Designing a minibinder against a tetratricopeptide repeat protein

The target is a tetratricopeptide repeat-containing protein from Marininema halotolerans, or possibly one domain of it. Its sequence is: MTSQHLLTSETYLTDAYSGYGILLSHQDRNDEAKELFEQAIANAEKNDNAPKLTYALRVMGDFWKNRGNRLEAIPHYERALELAQKFSYKQDENKLYYRLSQCYQDYDQKEFERCLLNMYKSQKALRGEENEILED

The site is a mostly helical surface toward the end of the chain. We approach it with a 77-residue minibinder, starting from this sequence: HPRTARELREMIREFADYFVKLYRKRERLRRRAERASGKDRRRAERFLDAIDDDDFESLFFLLRGLVRLLERVERER

Predicted starting complex, target first:
Amino acid sequence: MTSQHLLTSETYLTDAYSGYGILLSHQDRNDEAKELFEQAIANAEKNDNAPKLTYALRVMGDFWKNRGNRLEAIPHYERALELAQKFSYKQDENKLYYRLSQCYQDYDQKEFERCLLNMYKSQKALRGEENEILED
Amino acid sequence: HPRTARELREMIREFADYFVKLYRKRERLRRRAERASGKDRRRAERFLDAIDDDDFESLFFLLRGLVRLLERVERER
């Protein structure tokens, strides 16, 4: 009972930090948003919540990328990608290679090529699953 | 790693065929939703909303990216 309540509470808190941070970032309250994204990451780390950590890192990366600071976004995306690969979060892996390709484009041609080709590979794998669904 | 022009052309052709098929399926569903009414329209609209718009933007980015890689490989020959 008590540990299940704590887990549920911590899950809500991680989502609240990410969601509120996104709202604040849309209002151009970027310092406040960044602090909330850091709290979401810290909370997910503390609880060993790999799915929430992967999402929180991607949200932090998106925060930097949307502000035009692609160099700051990259380490967050790379960390999220490592988790997605480790735990086989296939949709997250594809989304992260897309975002990394956007970050490296016109900045680092070798990394752009690596990320784009892996984006293709991960997308092709997802098509196998999607085709099964679409086939009825 | 596919770095040859032939490999990139094969990837582009394969991916373009998939992209066109997916686009046509989405357009069929959209037309069905526009003709539907009541529950059927709402169900079709929920299905279309479940397809992330980011997915098509990312698919187009991938296609353009592969074409750019091919152009680069052909220039560097």

All structures and binding outcomes here are predicted, and none is measured. Each design makes a few swaps in the template, meaning the best binder so far, and is compared with it.

At the outset, the binder's third helix lays Phe61, Leu62 and Leu69 on a largely nonpolar strip that includes the target's Tyr98, Leu116, Leu117, Met119 and Tyr120. Its first helix contributes Met11, Glu14 and Tyr18, around the target's Tyr120 and Arg127.

The binder bearing Glu14 to Trp and Tyr18 to Trp, both in the first helix, is predicted to engage the target less tightly than the template does. Glu14 hydrogen-bonds to the target's Tyr120 and forms a salt bridge with Arg127, whereas Trp14 only rests against them and Lys124. Trp18 adds contacts with the target's Asn131 and Leu134, but these apparently cannot repay the lost polar pairing.

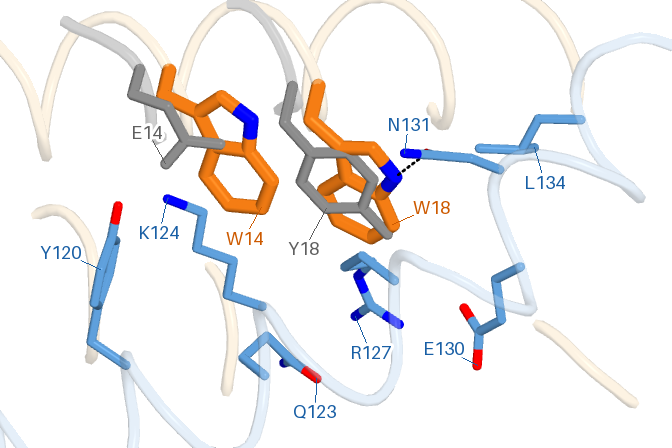
Glu14 to Trp and Tyr18 to Trp near the target's Tyr120, Arg127 and Asn131, with old side chains gray, new ones orange and target residues blue. Only one of the repeated predictions is pictured each time, with dashes for its possible hydrogen bonds; only those that persist from model to model count as bonds in the text.

The variant with Pro2 to Leu and Tyr18 to Arg has severely impaired predicted binding. Position 2, in the binder's opening loop, has little contact either way. Tyr18 lies against the target's Arg127, and an arginine there brings two positive charges together, so repulsion is the likely cause.

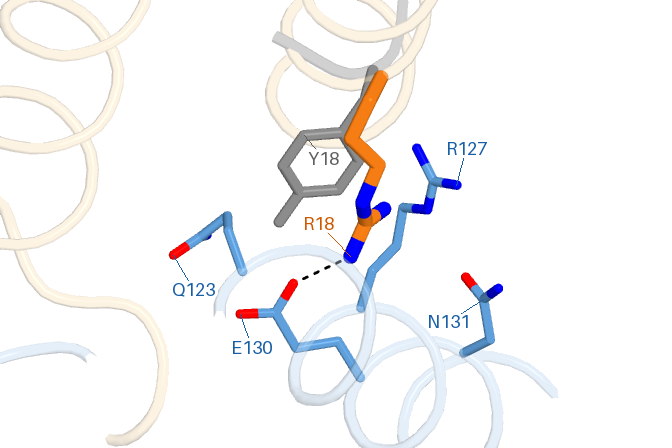
Tyr18 to Arg beside the target's Arg127, Glu130 and Asn131.

Consider Glu14 to Tyr with Asp54 to Tyr. Relative to the template, predicted affinity is lowered. Loop residue 54 previously has no steady partner, and as tyrosine it hydrogen-bonds to the target's Asn94 and leans on Lys95 and Tyr98. Tyr14, however, touches only the target's Lys124. Giving up the glutamate's bonds again seems costly, even though the binder's Asp55 now pairs with the target's Arg127.

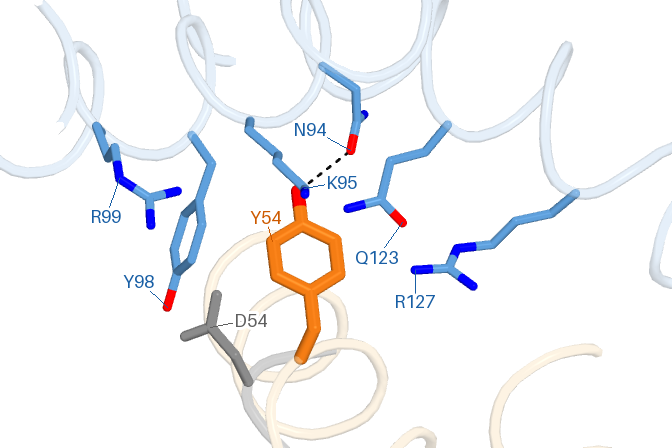
Asp54 to Tyr near the target's Asn94, Lys95 and Tyr98.

Carrying Leu59 to Phe, Leu62 to Ser, Leu69 to Met and Arg72 to His, the binder is expected to attach far less firmly. All four lie in the third helix, and the model cannot place this design reliably. Leu62 normally nestles among the target's Leu116, Met119, Tyr120 and Gln123. A small polar serine would leave that surface poorly covered, though the other swaps may contribute.

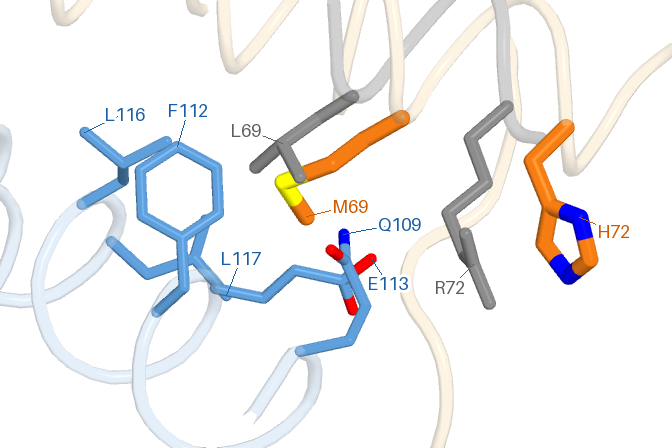
Leu69 to Met and Arg72 to His with the target's Gln109, Glu113 and Leu117.

When Met11 to Tyr and Ser58 to Ala are introduced, the predicted complex is about as tight as before. Tyr11 covers the target's Leu117 and Tyr120 as methionine does, and Ala58 meets the target's Tyr98 as serine does. Both positions seem to allow some latitude. The starting binder remains the template.

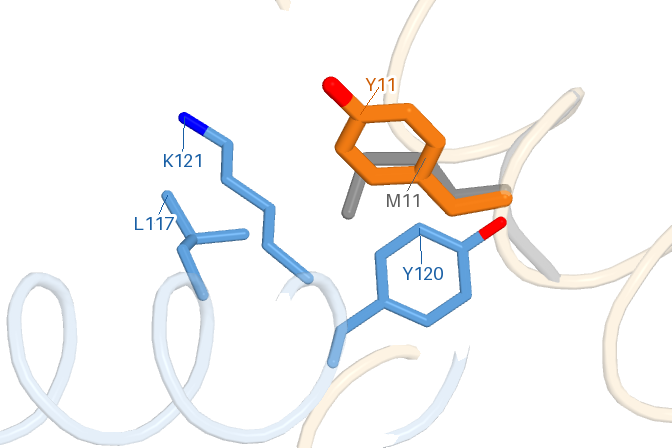
Met11 to Tyr beside the target's Leu117 and Tyr120.

The binder bearing Met11 to Ala, Glu14 to Asn, Tyr18 to Phe and Leu69 to His is predicted to hold the target far less tightly. Ala11 no longer reaches the target's Leu117, Asn14 has no lasting partner, and Phe18 still lies on the target's Arg127. His69 hydrogen-bonds to the target's Glu113 but leaves Phe112 and Leu116. Losses on both helices probably add up.

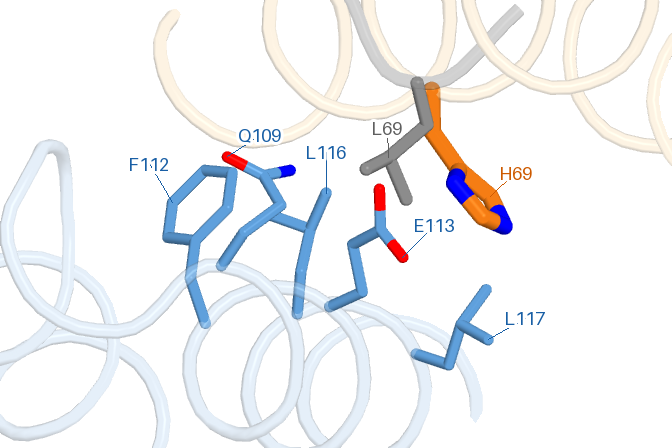
Leu69 to His among the target's Phe112, Glu113, Leu116 and Leu117.

With Asp55 to His and Leu69 to Ile, both in the third helix, modelled binding is improved. Asp55 has no steady contact, while His55 hydrogen-bonds to the target's Glu130, plausibly a better neighbor for histidine than for another acid. Ile69 loses the target's Phe112 but keeps Glu113, Leu116 and Leu117, and the binder's Arg72 moves from the target's Gln109 into a salt bridge with Glu113. Either swap could be responsible, and both enter the template.

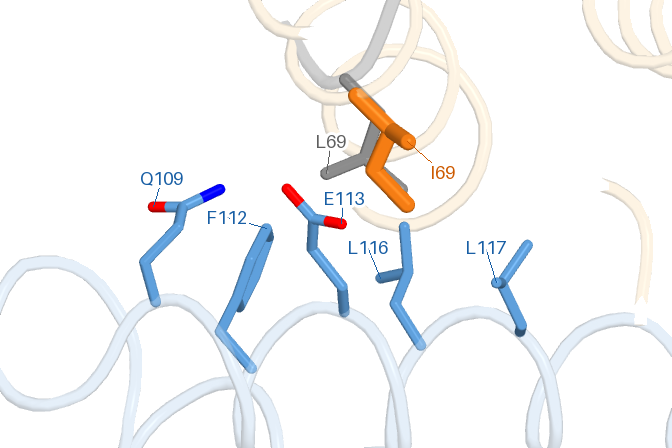
Leu69 to Ile with the target's Glu113, Leu116 and Leu117.

Consider Phe15 to Met, Phe47 to Leu, Phe61 to Glu and Leu66 to Ile. Computed affinity falls below the new template's. The Phe61 ring spans the target's Tyr98, Ser101, Gln102, Gln105 and Leu116, and glutamate retains only Tyr98, which looks like the main loss. Ile66 merely grazes the target's Leu116, Leu47 keeps the target's Ile133 but not Leu134, and Met15 stays on the target's Tyr120.

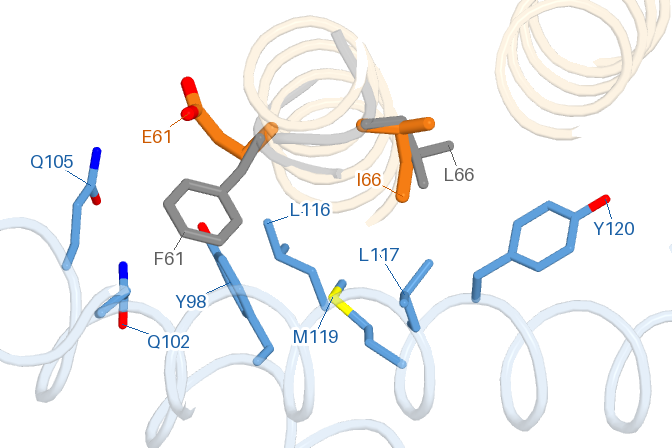
Phe61 to Glu and Leu66 to Ile near the target's Tyr98, Gln102 and Leu116.

Carrying Glu45 to Leu, Phe47 to Lys, Phe56 to Leu and Leu62 to Phe, the binder is predicted to attach much less firmly. Positions 45 and 56 make no steady target contact before or after. Lys47, in the second helix, gains polar bonds to the target's Glu135 backbone and Asp136. Phe62 loses the target's Gln123, while the binder's Leu66 and Ile69 come off the target's Leu116. The larger ring may disturb the seating of the third helix.

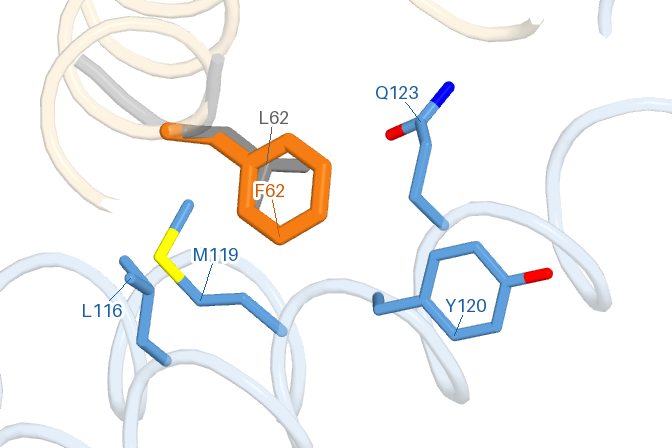
Leu62 to Phe among the target's Leu116, Met119, Tyr120 and Gln123.

When Glu14 to Gln, Lys25 to Glu, Glu57 to Asp and Phe61 to Met are introduced, the modelled complex is much weaker, with no trustworthy arrangement to inspect. We can reason only from the old contacts. Gln14 lacks the charge that pairs with the target's Arg127, and Met61 lacks the broad ring that meets the target's Tyr98. Glu25 also reverses a charge beside the target's Leu134, while Glu57 has little contact to lose.

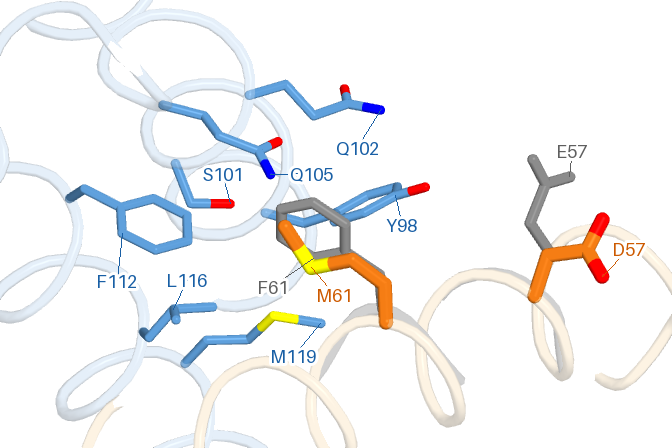
Phe61 to Met and Glu57 to Asp with the target's Tyr98, Gln102 and Leu116.

The binder bearing Met11 to Leu, Glu14 to Phe, Glu57 to Leu and Ser58 to Phe is expected to engage far less tightly than the template. Its placement is also uncertain. Phe14 can form neither of the glutamate's polar bonds, and Phe58 might crowd the target's Tyr98, where serine and alanine both fit.

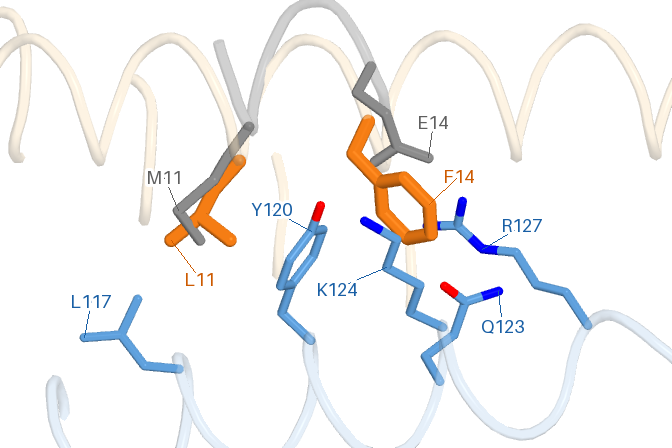
Glu14 to Phe and Met11 to Leu, laid onto the template's pose, near the target's Tyr120 and Arg127.

The variant with Phe15 to Gln, His55 to Arg, Leu62 to Val and Ile69 to Tyr has impaired predicted binding. Gln15 gains hydrogen bonds to the target's Gln123 and Arg127, and Arg55 forms a salt bridge with the target's Glu130. Yet Val62 and Tyr69 both lose the target's Leu116, and the binder's Glu14 trades the target's Arg127 for Lys124. New polar bonds seem a poor substitute for the nonpolar fit.

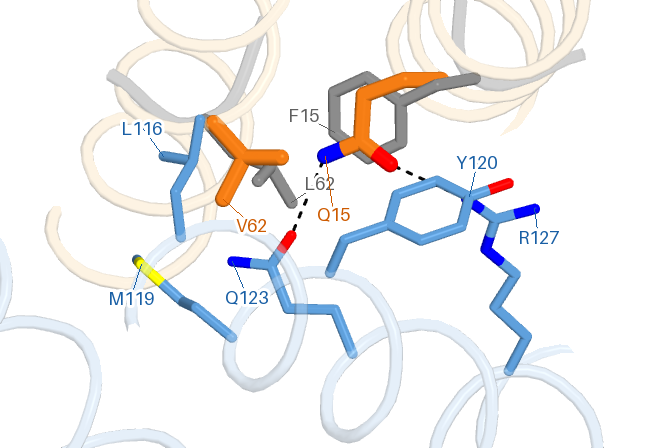
Leu62 to Val and Phe15 to Gln near the target's Leu116, Gln123 and Arg127.

Consider Pro2 to Ile, Arg3 to Phe, Ala36 to Gly and Phe47 to Lys. Predicted affinity is raised. Loop residue Arg3 has no steady partner in the template, whereas Phe3 settles on the target's nonpolar Leu117. Lys47 exchanges packing on the target's Ile133 and Leu134 for a hydrogen bond to the Glu135 backbone. Ile2 and Gly36 make no stable contact. Lys47 also appears in an earlier, much weaker design, so we cannot credit it alone. All four swaps join the template.

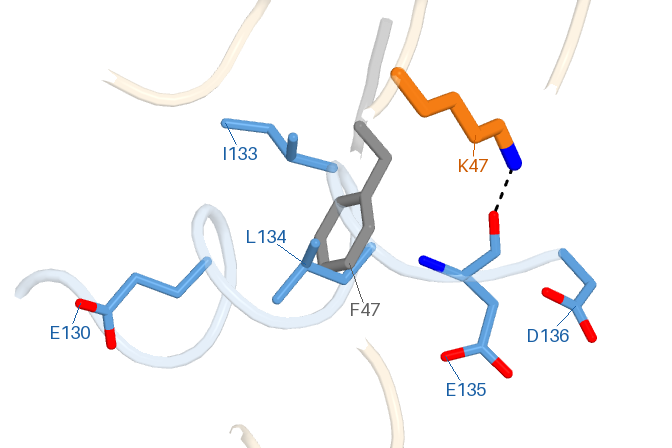
Phe47 to Lys beside the target's Ile133, Leu134 and Glu135.

Carrying Glu14 to Thr, Lys25 to Phe, Ile51 to Val and Leu62 to Gln, the binder is computed to attach far less firmly, and no dependable complex emerges. In the template, Lys25 bonds to the target's Asn131 and Glu135, which phenylalanine cannot do, and Ile51 rests on the target's Leu134. With Glu14's charge gone and a polar amide replacing Leu62, several anchors probably fail together.

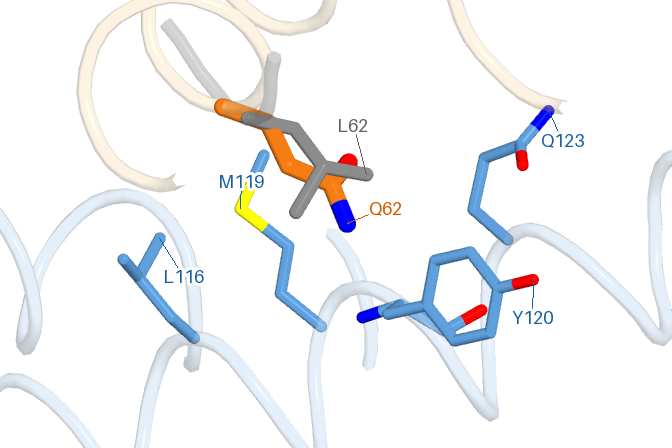
Leu62 to Gln with the target's Leu116, Met119 and Tyr120.

When Asp52 to Thr and Gly65 to Gln are introduced, the predicted complex is weaker. Gln65, in the third helix, packs against the target's Phe112 and Leu116, which glycine only brushes, and hydrogen-bonds to Gln105. Thr52, in a loop, gives up a salt bridge with the target's Lys95, and the binder's Lys25 loses its bridge to the target's Glu135. The lost charge pairs may outweigh the added packing.

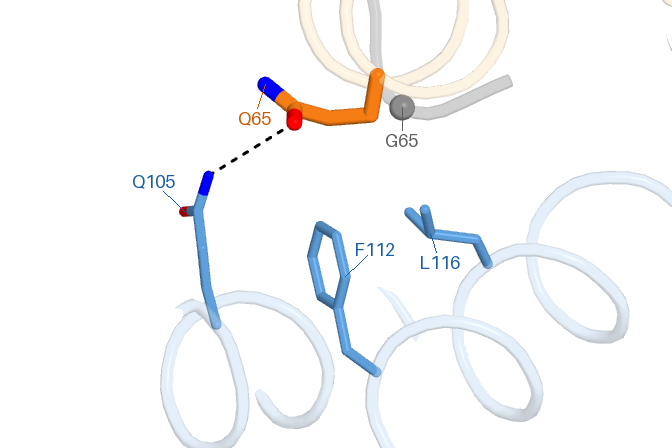
Gly65 to Gln near the target's Gln105, Phe112 and Leu116.

The binder bearing Lys25 to Arg, Leu29 to Val, Lys47 to Leu and Arg72 to Asp is predicted to engage less tightly than the template. Arg25 keeps the bond to the target's Asn131 but loses Glu135, and the shorter Val29 misses the target's Leu134. Leu47 touches the target's Ile133 in place of the backbone bond, and Asp72 cannot pair with the target's Glu113. These scattered losses plausibly accumulate.

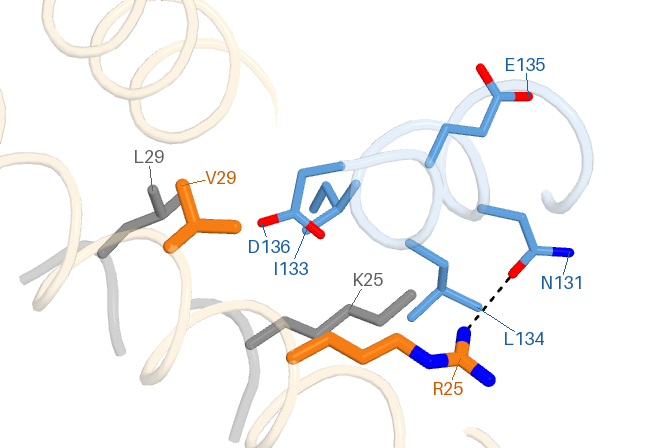
Lys25 to Arg and Leu29 to Val near the target's Asn131, Leu134 and Glu135.

The best design overall combines Asp55 to His and Leu69 to Ile with Pro2 to Ile, Arg3 to Phe, Ala36 to Gly and Phe47 to Lys. It is predicted to bind far better than the starting binder, with a confidently modelled interface. Its sequence is: HIFTARELREMIREFADYFVKLYRKRERLRRRAERGSGKDRRRAERKLDAIDDDHFESLFFLLRGLVRILERVERER

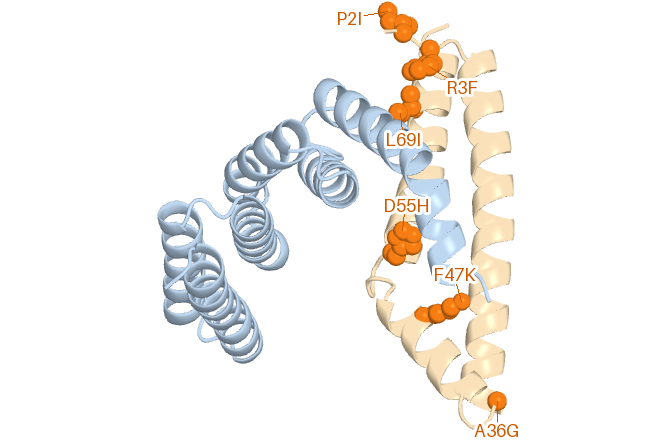
The whole final complex, with the target pale blue, the binder pale orange and side chains that differ from the start as orange spheres.

What does this target want? No swap is tested alone, so the preferences are inferences. The predictions favor a nonpolar third helix over the target's strip from Tyr98 to Tyr120, with a broad aromatic ring at binder position 61, leucine at 62 and 66, and isoleucine or leucine at 69. The binder's Phe3 extends that cover to the target's Leu117, while its Leu22, Leu29 and Ile51 gather around the target's Leu134.

Around this core, the predictions favor matched polar partners. The binder's Glu14 meets the target's Tyr120 and Arg127, and every design replacing it fares worse. The binder's Tyr18 and His55 bond to the target's Glu130, its Lys25 and Lys47 to Glu135, its Asp52 to Lys95, and its Arg72 to Glu113. The predictions argue against a positive charge at binder position 18, a larger, smaller or polar side chain at 62, removing the ring at 61, and trading established salt bridges for extra bulk.